# Nanobody substitutions against a Lachnospiraceae histidine triad domain protein

Target, a histidine triad domain protein from Lachnospiraceae: MRCMYCEEGGPDLIRIRKVKRHTLYLHRDQTYPGRCILAAEQHIKKLTDLTAEEYTQLCREMYTAAVILNRLFSPDKINYAILGDCSEHLHIHIVPKYKEKKNWGYLFEMNEEHPVLLENEAYEAVRQRIIKELEREEAAL

Starting nanobody, numbered sequentially like the target: QVQLVESGGGLVQAGGSLRLSCAASGSDISDNSVGWYRQAPGKQRELVAAIIFFPVHFYADSVKGRFTLSRDNAKNTVYLQMNSLKPEDTAVYYCNVNGSESYWGQGTQVTVSS

Computed backbone of the complex, before any changes:
Amino acid sequence: MRCMYCEEGGPDLIRIRKVKRHTLYLHRDQTYPGRCILAAEQHIKKLTDLTAEEYTQLCREMYTAAVILNRLFSPDKINYAILGDCSEHLHIHIVPKYKEKKNWGYLFEMNEEHPVLLENEAYEAVRQRIIKELEREEAAL
Amino acid sequence: QVQLVESGGGLVQAGGSLRLSCAASGSDISDNSVGWYRQAPGKQRELVAAIIFFPVHFYADSVKGRFTLSRDNAKNTVYLQMNSLKPEDTAVYYCNVNGSESYWGQGTQVTVSS
């Protein structure tokens, strides 16, 4: 089976850019507005295949993504999940959640039967806003 | 089943103003991504202004400062206030609402004469 993260990120993902080493994707299913995936640079299957230093860098980039999503989307919480039963390439689901909205208090639904989708122009607008926020974070360092 | 009724288009002189309205029925759209798109003959459709997910607002660079998008949730209606209109703003304007499905108005013509 081909690894979608080693290639272009599969049909449900829109590539944003690397945070530093790892790649941030916007998920096309926006039932949870701002839903993203942070994918490891290398095809690593288990979290424990990382050295402690590599794991620390992944966490820093997850944190950077979270800061940007909090600023842009003002979620009530962000859920983070490292799964990989189906796609083994190490990746983090980053799922903003909103009180009184879909699945507050429960696990997010990974495969919505009726996902909320945007027009291509709207996806690009969101993507560009996230890119601008990443540039802002880089300038502040 | 969301139905969208657009109004407010027409012919206006350069420098003038128009206010577009998009009234939704069939479902409450308070939590939906809503926006205005435009398409001139022979050109690709472009996003003009949107509330993608509250509080995230978007305006195309070509209209920033001149156009204002607003939403009246009590009336289930989205507005586009268009000021300082230019001939380049001439297009059919479409209202769009996204949920599990995408809903579009039929379009309203805006023509800006010099």

Nothing was assayed; all structures and effects on binding are model predictions.

## CDR2 and its CDR1 neighbours

Variant 1 changed binder Pro55 to Phe. The proline had grazed target Leu72, Phe73 and Ser74. Predicted recognition of the target was about equal to that of the parent sequence, which was kept. Phe55 packed on target Phe73 and Tyr98, and binder Phe54 gained contact with target Tyr98 and Lys101, without evident benefit.

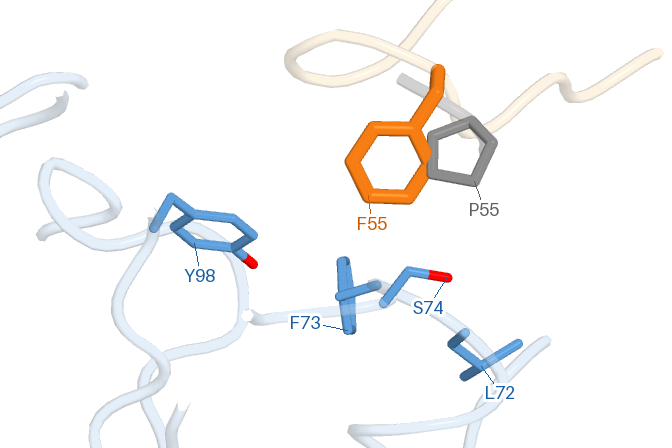
Pro55 to Phe, with the old side chain gray, the new one orange, and target Leu72, Phe73, Ser74 and Tyr98 blue. Only one of the repeated predictions is pictured each time, with dashes for its possible hydrogen bonds; the description keeps to bonds found in a majority of the models.

Variant 2 changed Phe53, which had rested on target Gln30, Pro33, Phe73 and Leu118, to Gly. Predicted binding went up, and this became the parent sequence. Gly53 only brushed target Pro33 and Phe73, while binder Asp31 and Phe54 now packed on target Lys101. Removing the ring may have relieved crowding and let the loop settle.

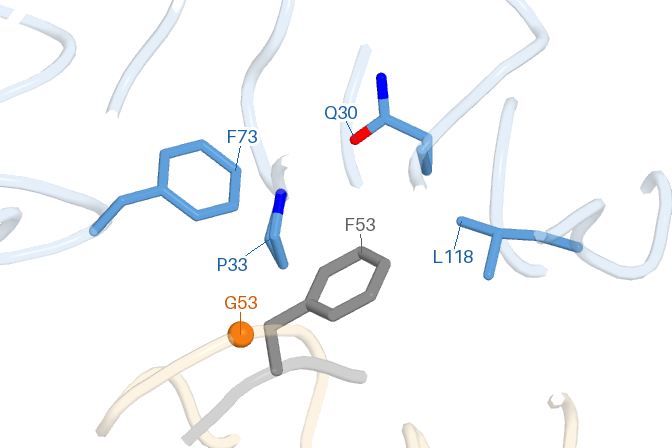
Phe53 to Gly, with target Gln30, Pro33, Phe73 and Leu118.

Variant 3 changed Phe54, then lying against target Lys101, to Tyr. The model expected binding to hold, so Phe stayed. Tyr54 also reached target Pro33 and Tyr98, but its hydroxyl apparently added little to the ring.

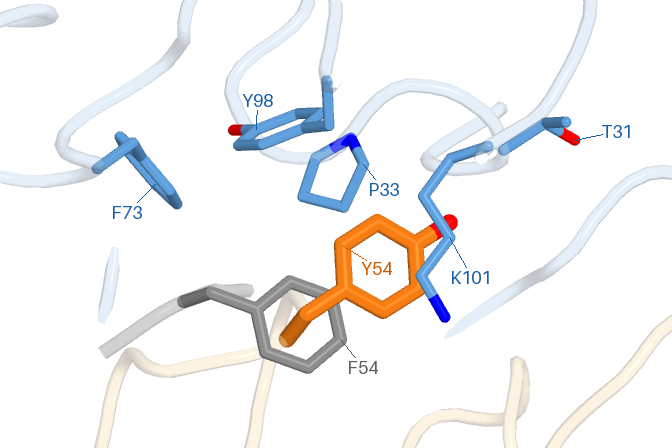
Phe54 to Tyr, with target Thr31, Pro33, Phe73, Tyr98 and Lys101.

Variant 4 combined Asp31 to Ala with Phe54 to Arg. Both original residues had packed on target Lys101, the aspartate also forming a salt bridge. The pair produced weaker predicted binding and was dropped. Ala31 had no steady contact. Arg54 formed salt bridges with target Asp76 and Glu100, hydrogen-bonded to the Ser74 backbone and packed on Tyr98. These exposed polar contacts perhaps could not make up for letting go of Lys101.

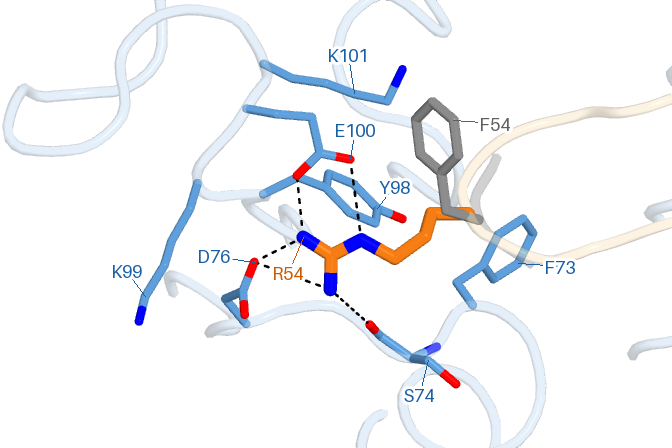
Phe54 to Arg, with target Phe73, Ser74, Asp76, Tyr98 and Lys101 among the residues drawn.

Variant 5 combined Ser33 to Thr with Pro55 to Ser. The serine had lightly touched target Leu118, and the proline target Phe73 and Ser74. Predicted binding got better, and both were carried forward. Thr33 packed on Leu118, Ser55 skimmed Phe73, and binder Phe54 extended onto target Pro33 and Tyr98. The added methyl, a freer CDR2 backbone or both could have been responsible.

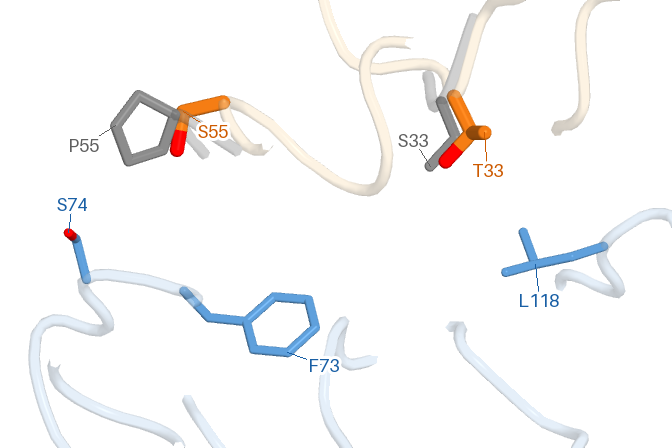
Ser33 to Thr and Pro55 to Ser, with target Phe73, Ser74 and Leu118.

Variant 6 combined Ile52 to Met with Phe54 to Trp. Ile52 had contacted target Ala122 and Val126, and Phe54 target Pro33, Tyr98 and Lys101. Swapping these in left a weaker predicted binder, which was discarded. Met52 lay on target Phe73, Leu118 and Val126, Trp54 lost target Pro33, and binder Asp61 paired with target Lys132. The flexible methionine or the broader ring may have fitted less well.

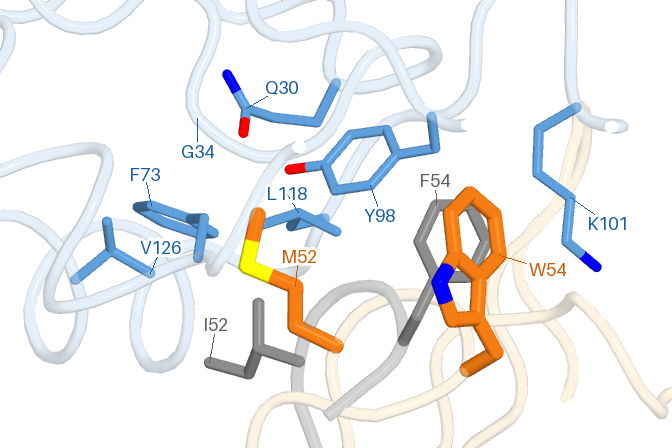
Ile52 to Met and Phe54 to Trp, with target Phe73, Tyr98, Lys101, Leu118 and Val126 among the residues drawn.

## CDR2 and CDR3

Variant 7 combined Phe54 to Trp with Gly99 to Trp. Phe54 had the same partners as before, and Gly99 had brushed target Pro115, Val116 and Leu117. Predicted recognition was far poorer than for the parent sequence, which remained. Trp54 kept the phenylalanine's contacts, while Trp99 merely grazed target Pro115 and Leu117. Binder Asp31 stopped packing on target Lys101, and binder Val56 left target Leu72. Bulk at 99 may have displaced the nanobody, though it was not tested alone.

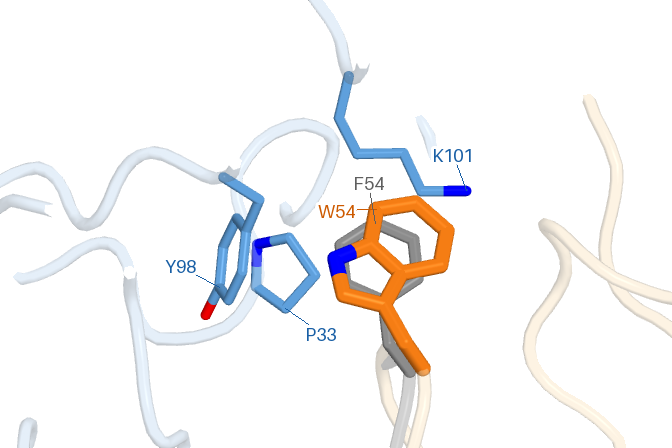
Phe54 to Trp, with target Pro33, Tyr98 and Lys101.

Variant 8 combined Val56 to Leu with Phe58 to Leu. Val56 had sat on target Leu72 and Phe73, and Phe58 on target Ala125. Predicted binding went up, giving a new parent sequence. Leu56 kept the valine's partners, Leu58 covered target Ala125, Val126 and Arg129, and binder Ser55 hydrogen-bonded to the target Phe73 backbone. Closer aliphatic packing on these helices probably outweighed the losses, which included binder His57's backbone hydrogen bond to target Arg129.

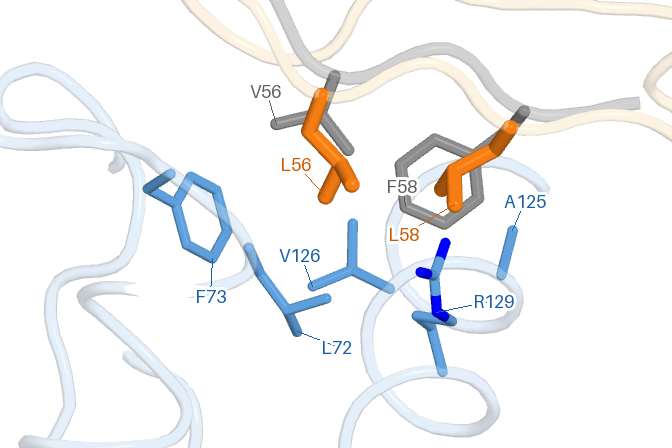
Val56 to Leu and Phe58 to Leu, with target Leu72, Phe73, Ala125, Val126 and Arg129.

Variant 9 combined Asn98 to Arg with Gly99 to Ala. Asn98 had hydrogen-bonded to target Glu119, and Gly99 had skirted target Pro115 to Leu117. The model expected binding to hold, and neither was adopted. Arg98 formed a salt bridge with Glu119 and packed on target Leu117 and Leu118, and both new residues hydrogen-bonded to the Leu117 backbone. The cost of ordering and desolvating arginine may have offset these gains.

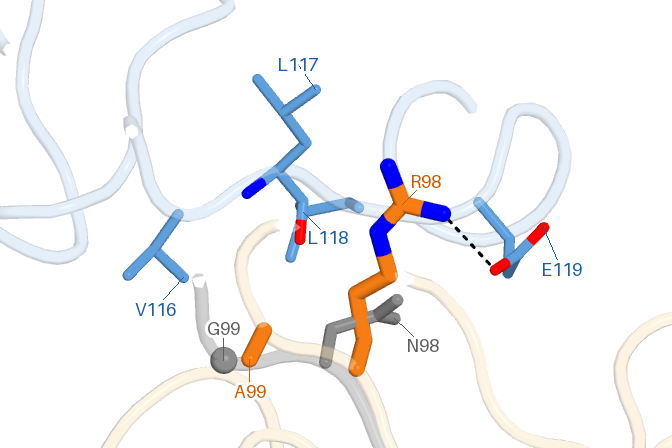
Asn98 to Arg and Gly99 to Ala, with target Val116, Leu117, Leu118 and Glu119.

## The Lys101 site and the helical surface

Variant 10 combined Asp31 to Asn with Gly53 to Leu. Asp31 had paired with target Lys101, and Gly53 had just reached target Pro33. The result was weaker predicted binding, so the parent sequence stood. Asn31 lost steady contact, Leu53 packed on target Pro33 and Val116, and binder Leu58 came off target Arg129. Lost charge and renewed crowding were both plausible causes.

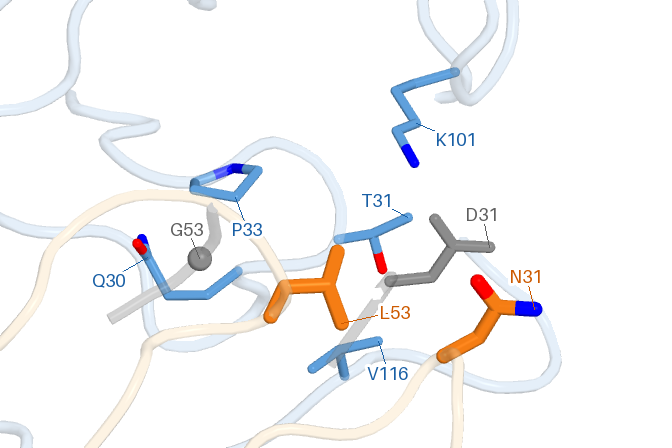
Gly53 to Leu and Asp31 to Asn, with target Gln30, Thr31, Pro33, Lys101 and Val116.

Variant 11 combined Ser55 to Val with Leu58 to Gly. Ser55 had bonded to the target Phe73 backbone, and Leu58 had covered target Ala125, Val126 and Arg129. Predicted binding got worse, and both were dropped. Val55 packed on Phe73 without the hydrogen bond, and Gly58 made no lasting contact. Binder His57 regained its bond to Arg129, apparently too little compensation.

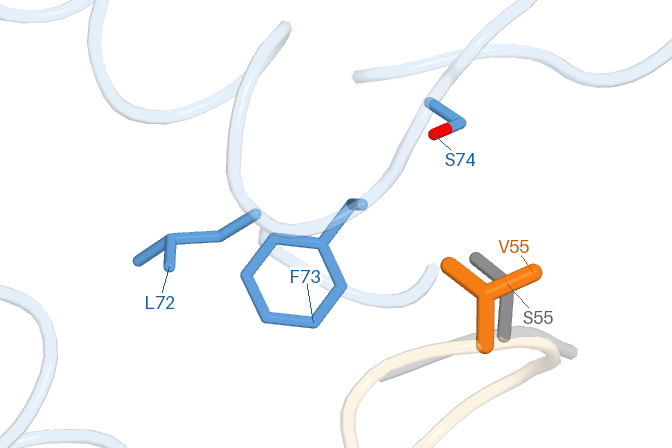
Ser55 to Val, with target Leu72, Phe73 and Ser74.

Variant 12 combined Asp31 to Leu with Leu56 to Ala. Asp31 had formed the salt bridge with target Lys101, and Leu56 had packed on target Leu72 and Phe73. The exchange left a weaker predicted binder and was not kept. Leu31 touched Lys101 but offered no counter-charge, and Ala56 reached only Phe73. Either loss could have mattered.

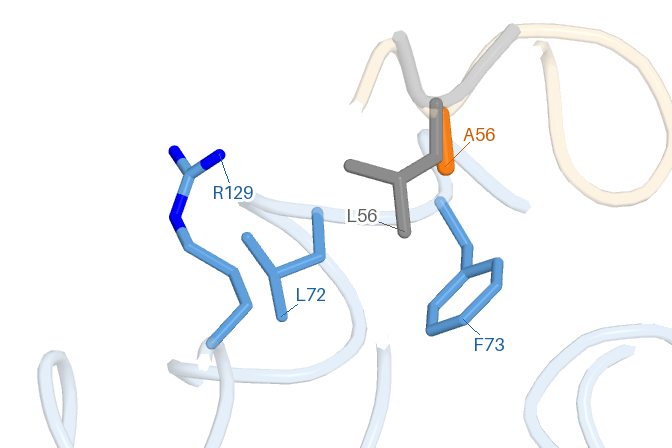
Leu56 to Ala, with target Leu72, Phe73 and Arg129.

Variant 13 combined Asp31 to Thr with Gly53 to Leu, at the positions facing target Lys101 and Pro33, respectively. Predicted recognition was poorer than for the parent sequence, which was retained. Thr31 only grazed target Val116, and Leu53 packed on Pro33. Binder Leu47 lost target Glu121, and Leu58 again lost target Arg129, suggesting that bulk at 53 shifted the pose, although the salt bridge was also gone.

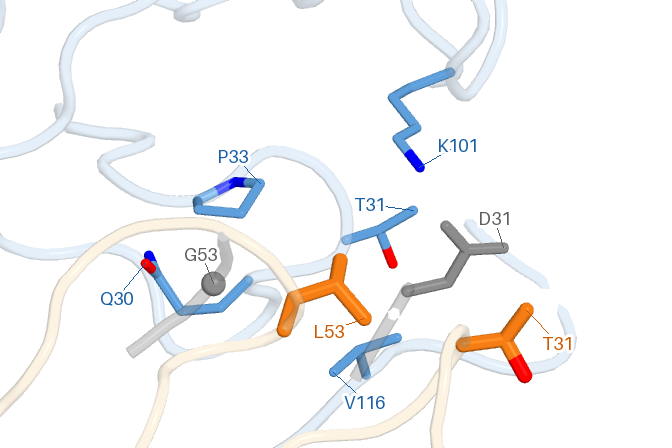
Gly53 to Leu and Asp31 to Thr, with target Gln30, Thr31, Pro33, Lys101 and Val116.

## Contacts across the CDR loops

Variant 14 combined Gly53 to Ala with Ser100 to Phe. Gly53 had brushed target Pro33, and Ser100 target His114, Pro115 and Val116. Predicted binding went down, and the variant was set aside. Ala53 packed on Pro33 and Phe100 on His114, so the contacts did not explain the decline. Position 53 may have needed glycine's backbone freedom.

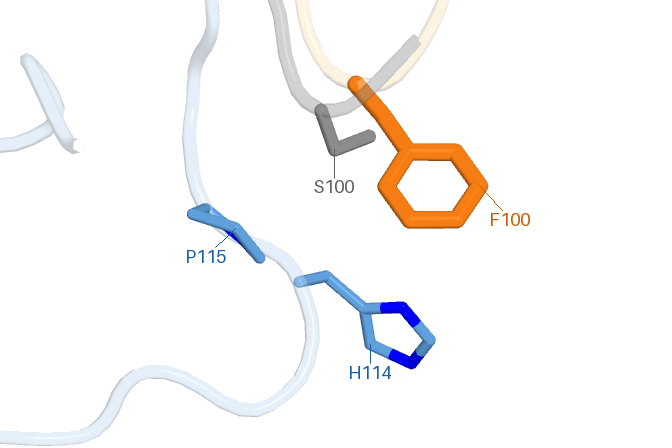
Ser100 to Phe, with target His114 and Pro115.

Variant 15 combined Leu58 to Ile with Asn98 to Ser. Leu58 had lain on target Ala125, Val126 and Arg129, and Asn98 had bonded to target Glu119. The model expected binding to hold, so the parent sequence stayed. Ile58 kept Ala125 and Val126, Ser98 made only glancing contacts, and binder Gly99 gained a backbone hydrogen bond with target Leu117. The asparagine's bond thus seemed replaceable.

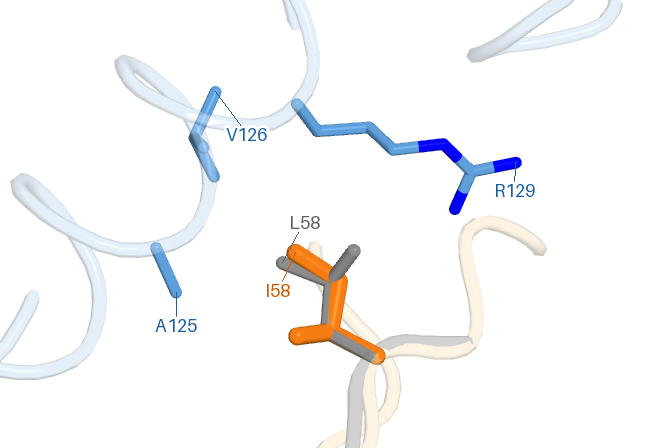
Leu58 to Ile, with target Ala125, Val126 and Arg129.

Variant 16 changed Ser30, at the fringe of target Lys101, to Lys. This produced essentially unaltered predicted binding and was not adopted. Lys30 made no steady target contact and probably faced solvent.

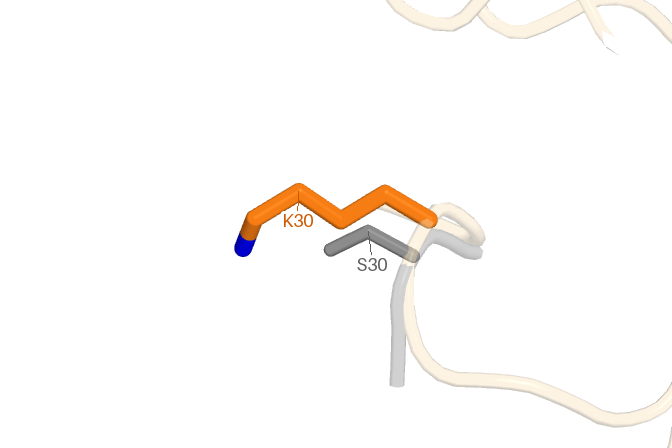
Ser30 to Lys, with no target residue close enough to be drawn.

Variant 17 combined Gly53 to Arg with Ser102 to Ile. Gly53 had skimmed target Pro33, and Ser102 had hydrogen-bonded to target Glu119. Predicted binding got far worse, and the pair was dropped. Arg53 bonded to the target Thr31 backbone and packed on target Pro33 and Val116, Ile102 could not bond to Glu119, and binder Leu58 left target Arg129. Crowding at 53 may have compounded the loss of a partner for the glutamate.

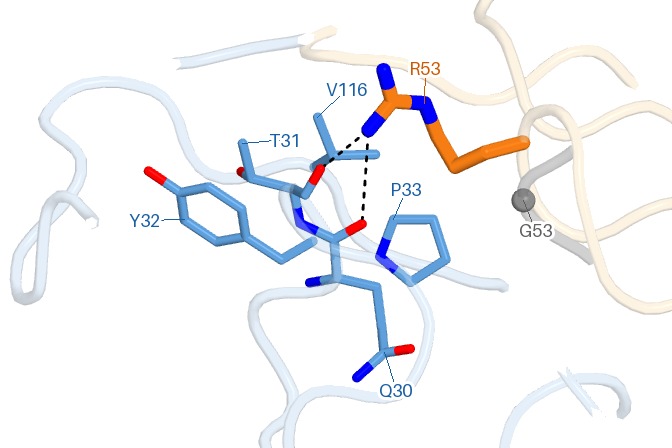
Gly53 to Arg, with target Gln30, Thr31, Tyr32, Pro33 and Val116.

Variant 18 changed Leu56, which had rested on target Leu72 and Phe73, to Phe. The swap left an about equally good predicted binder, and Leu was kept. Phe56 additionally reached target Val126 and Arg129, but leucine apparently already supplied the useful packing.

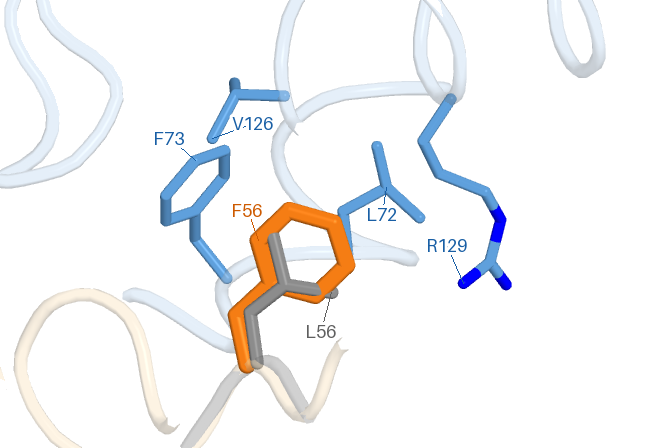
Leu56 to Phe, with target Leu72, Phe73, Val126 and Arg129.

## What the predictions favor

The best design was variant 8, carrying Ser33 to Thr, Phe53 to Gly, Pro55 to Ser, Val56 to Leu and Phe58 to Leu. It was predicted to bind far better than the starting nanobody, with a confidently modelled interface.

Final sequence: QVQLVESGGGLVQAGGSLRLSCAASGSDISDNTVGWYRQAPGKQRELVAAIIGFSLHLYADSVKGRFTLSRDNAKNTVYLQMNSLKPEDTAVYYCNVNGSESYWGQGTQVTVSS

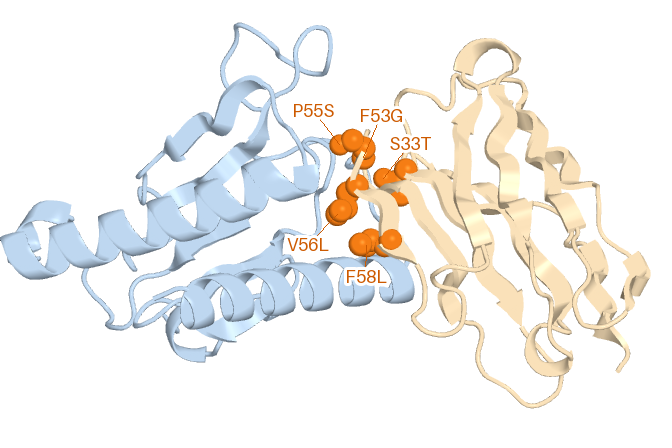
The final complex, with the target pale blue, the binder pale orange and side chains that differ from the start as orange spheres.

On the target's helical surface (Leu72, Phe73, Ala125, Val126 and Arg129), the predictions favored hydrophobic binder residues: Ile at 52, Leu or Phe at 56, and Leu or Ile at 58. Nearby, they favored Gly at 53, Phe or Tyr at 54 against target Pro33, Tyr98 and Lys101, and Ser at 55 bonding to the target Phe73 backbone. In CDR1, binder Thr33 packed on target Leu118 and Asp31 balanced target Lys101.

Target Glu119 and Glu121 were held by a salt-bridging binder Arg45 and by packing from Tyr37, Leu47 and Trp104, none of which was varied. Binder Ser102 and the more tolerant position 98 supplied hydrogen bonds to Glu119.

The predictions argued against enlarging 53, removing the charge at 31, trimming 56 or 58 to Ala or Gly, and placing Trp at 54 or 99 or a bulky hydrophobic residue at 100 or 102. Most of these warnings came from paired substitutions, so individual blame remained uncertain. The clearest lesson was that room for CDR2 to settle seemed to matter more than extra contacts.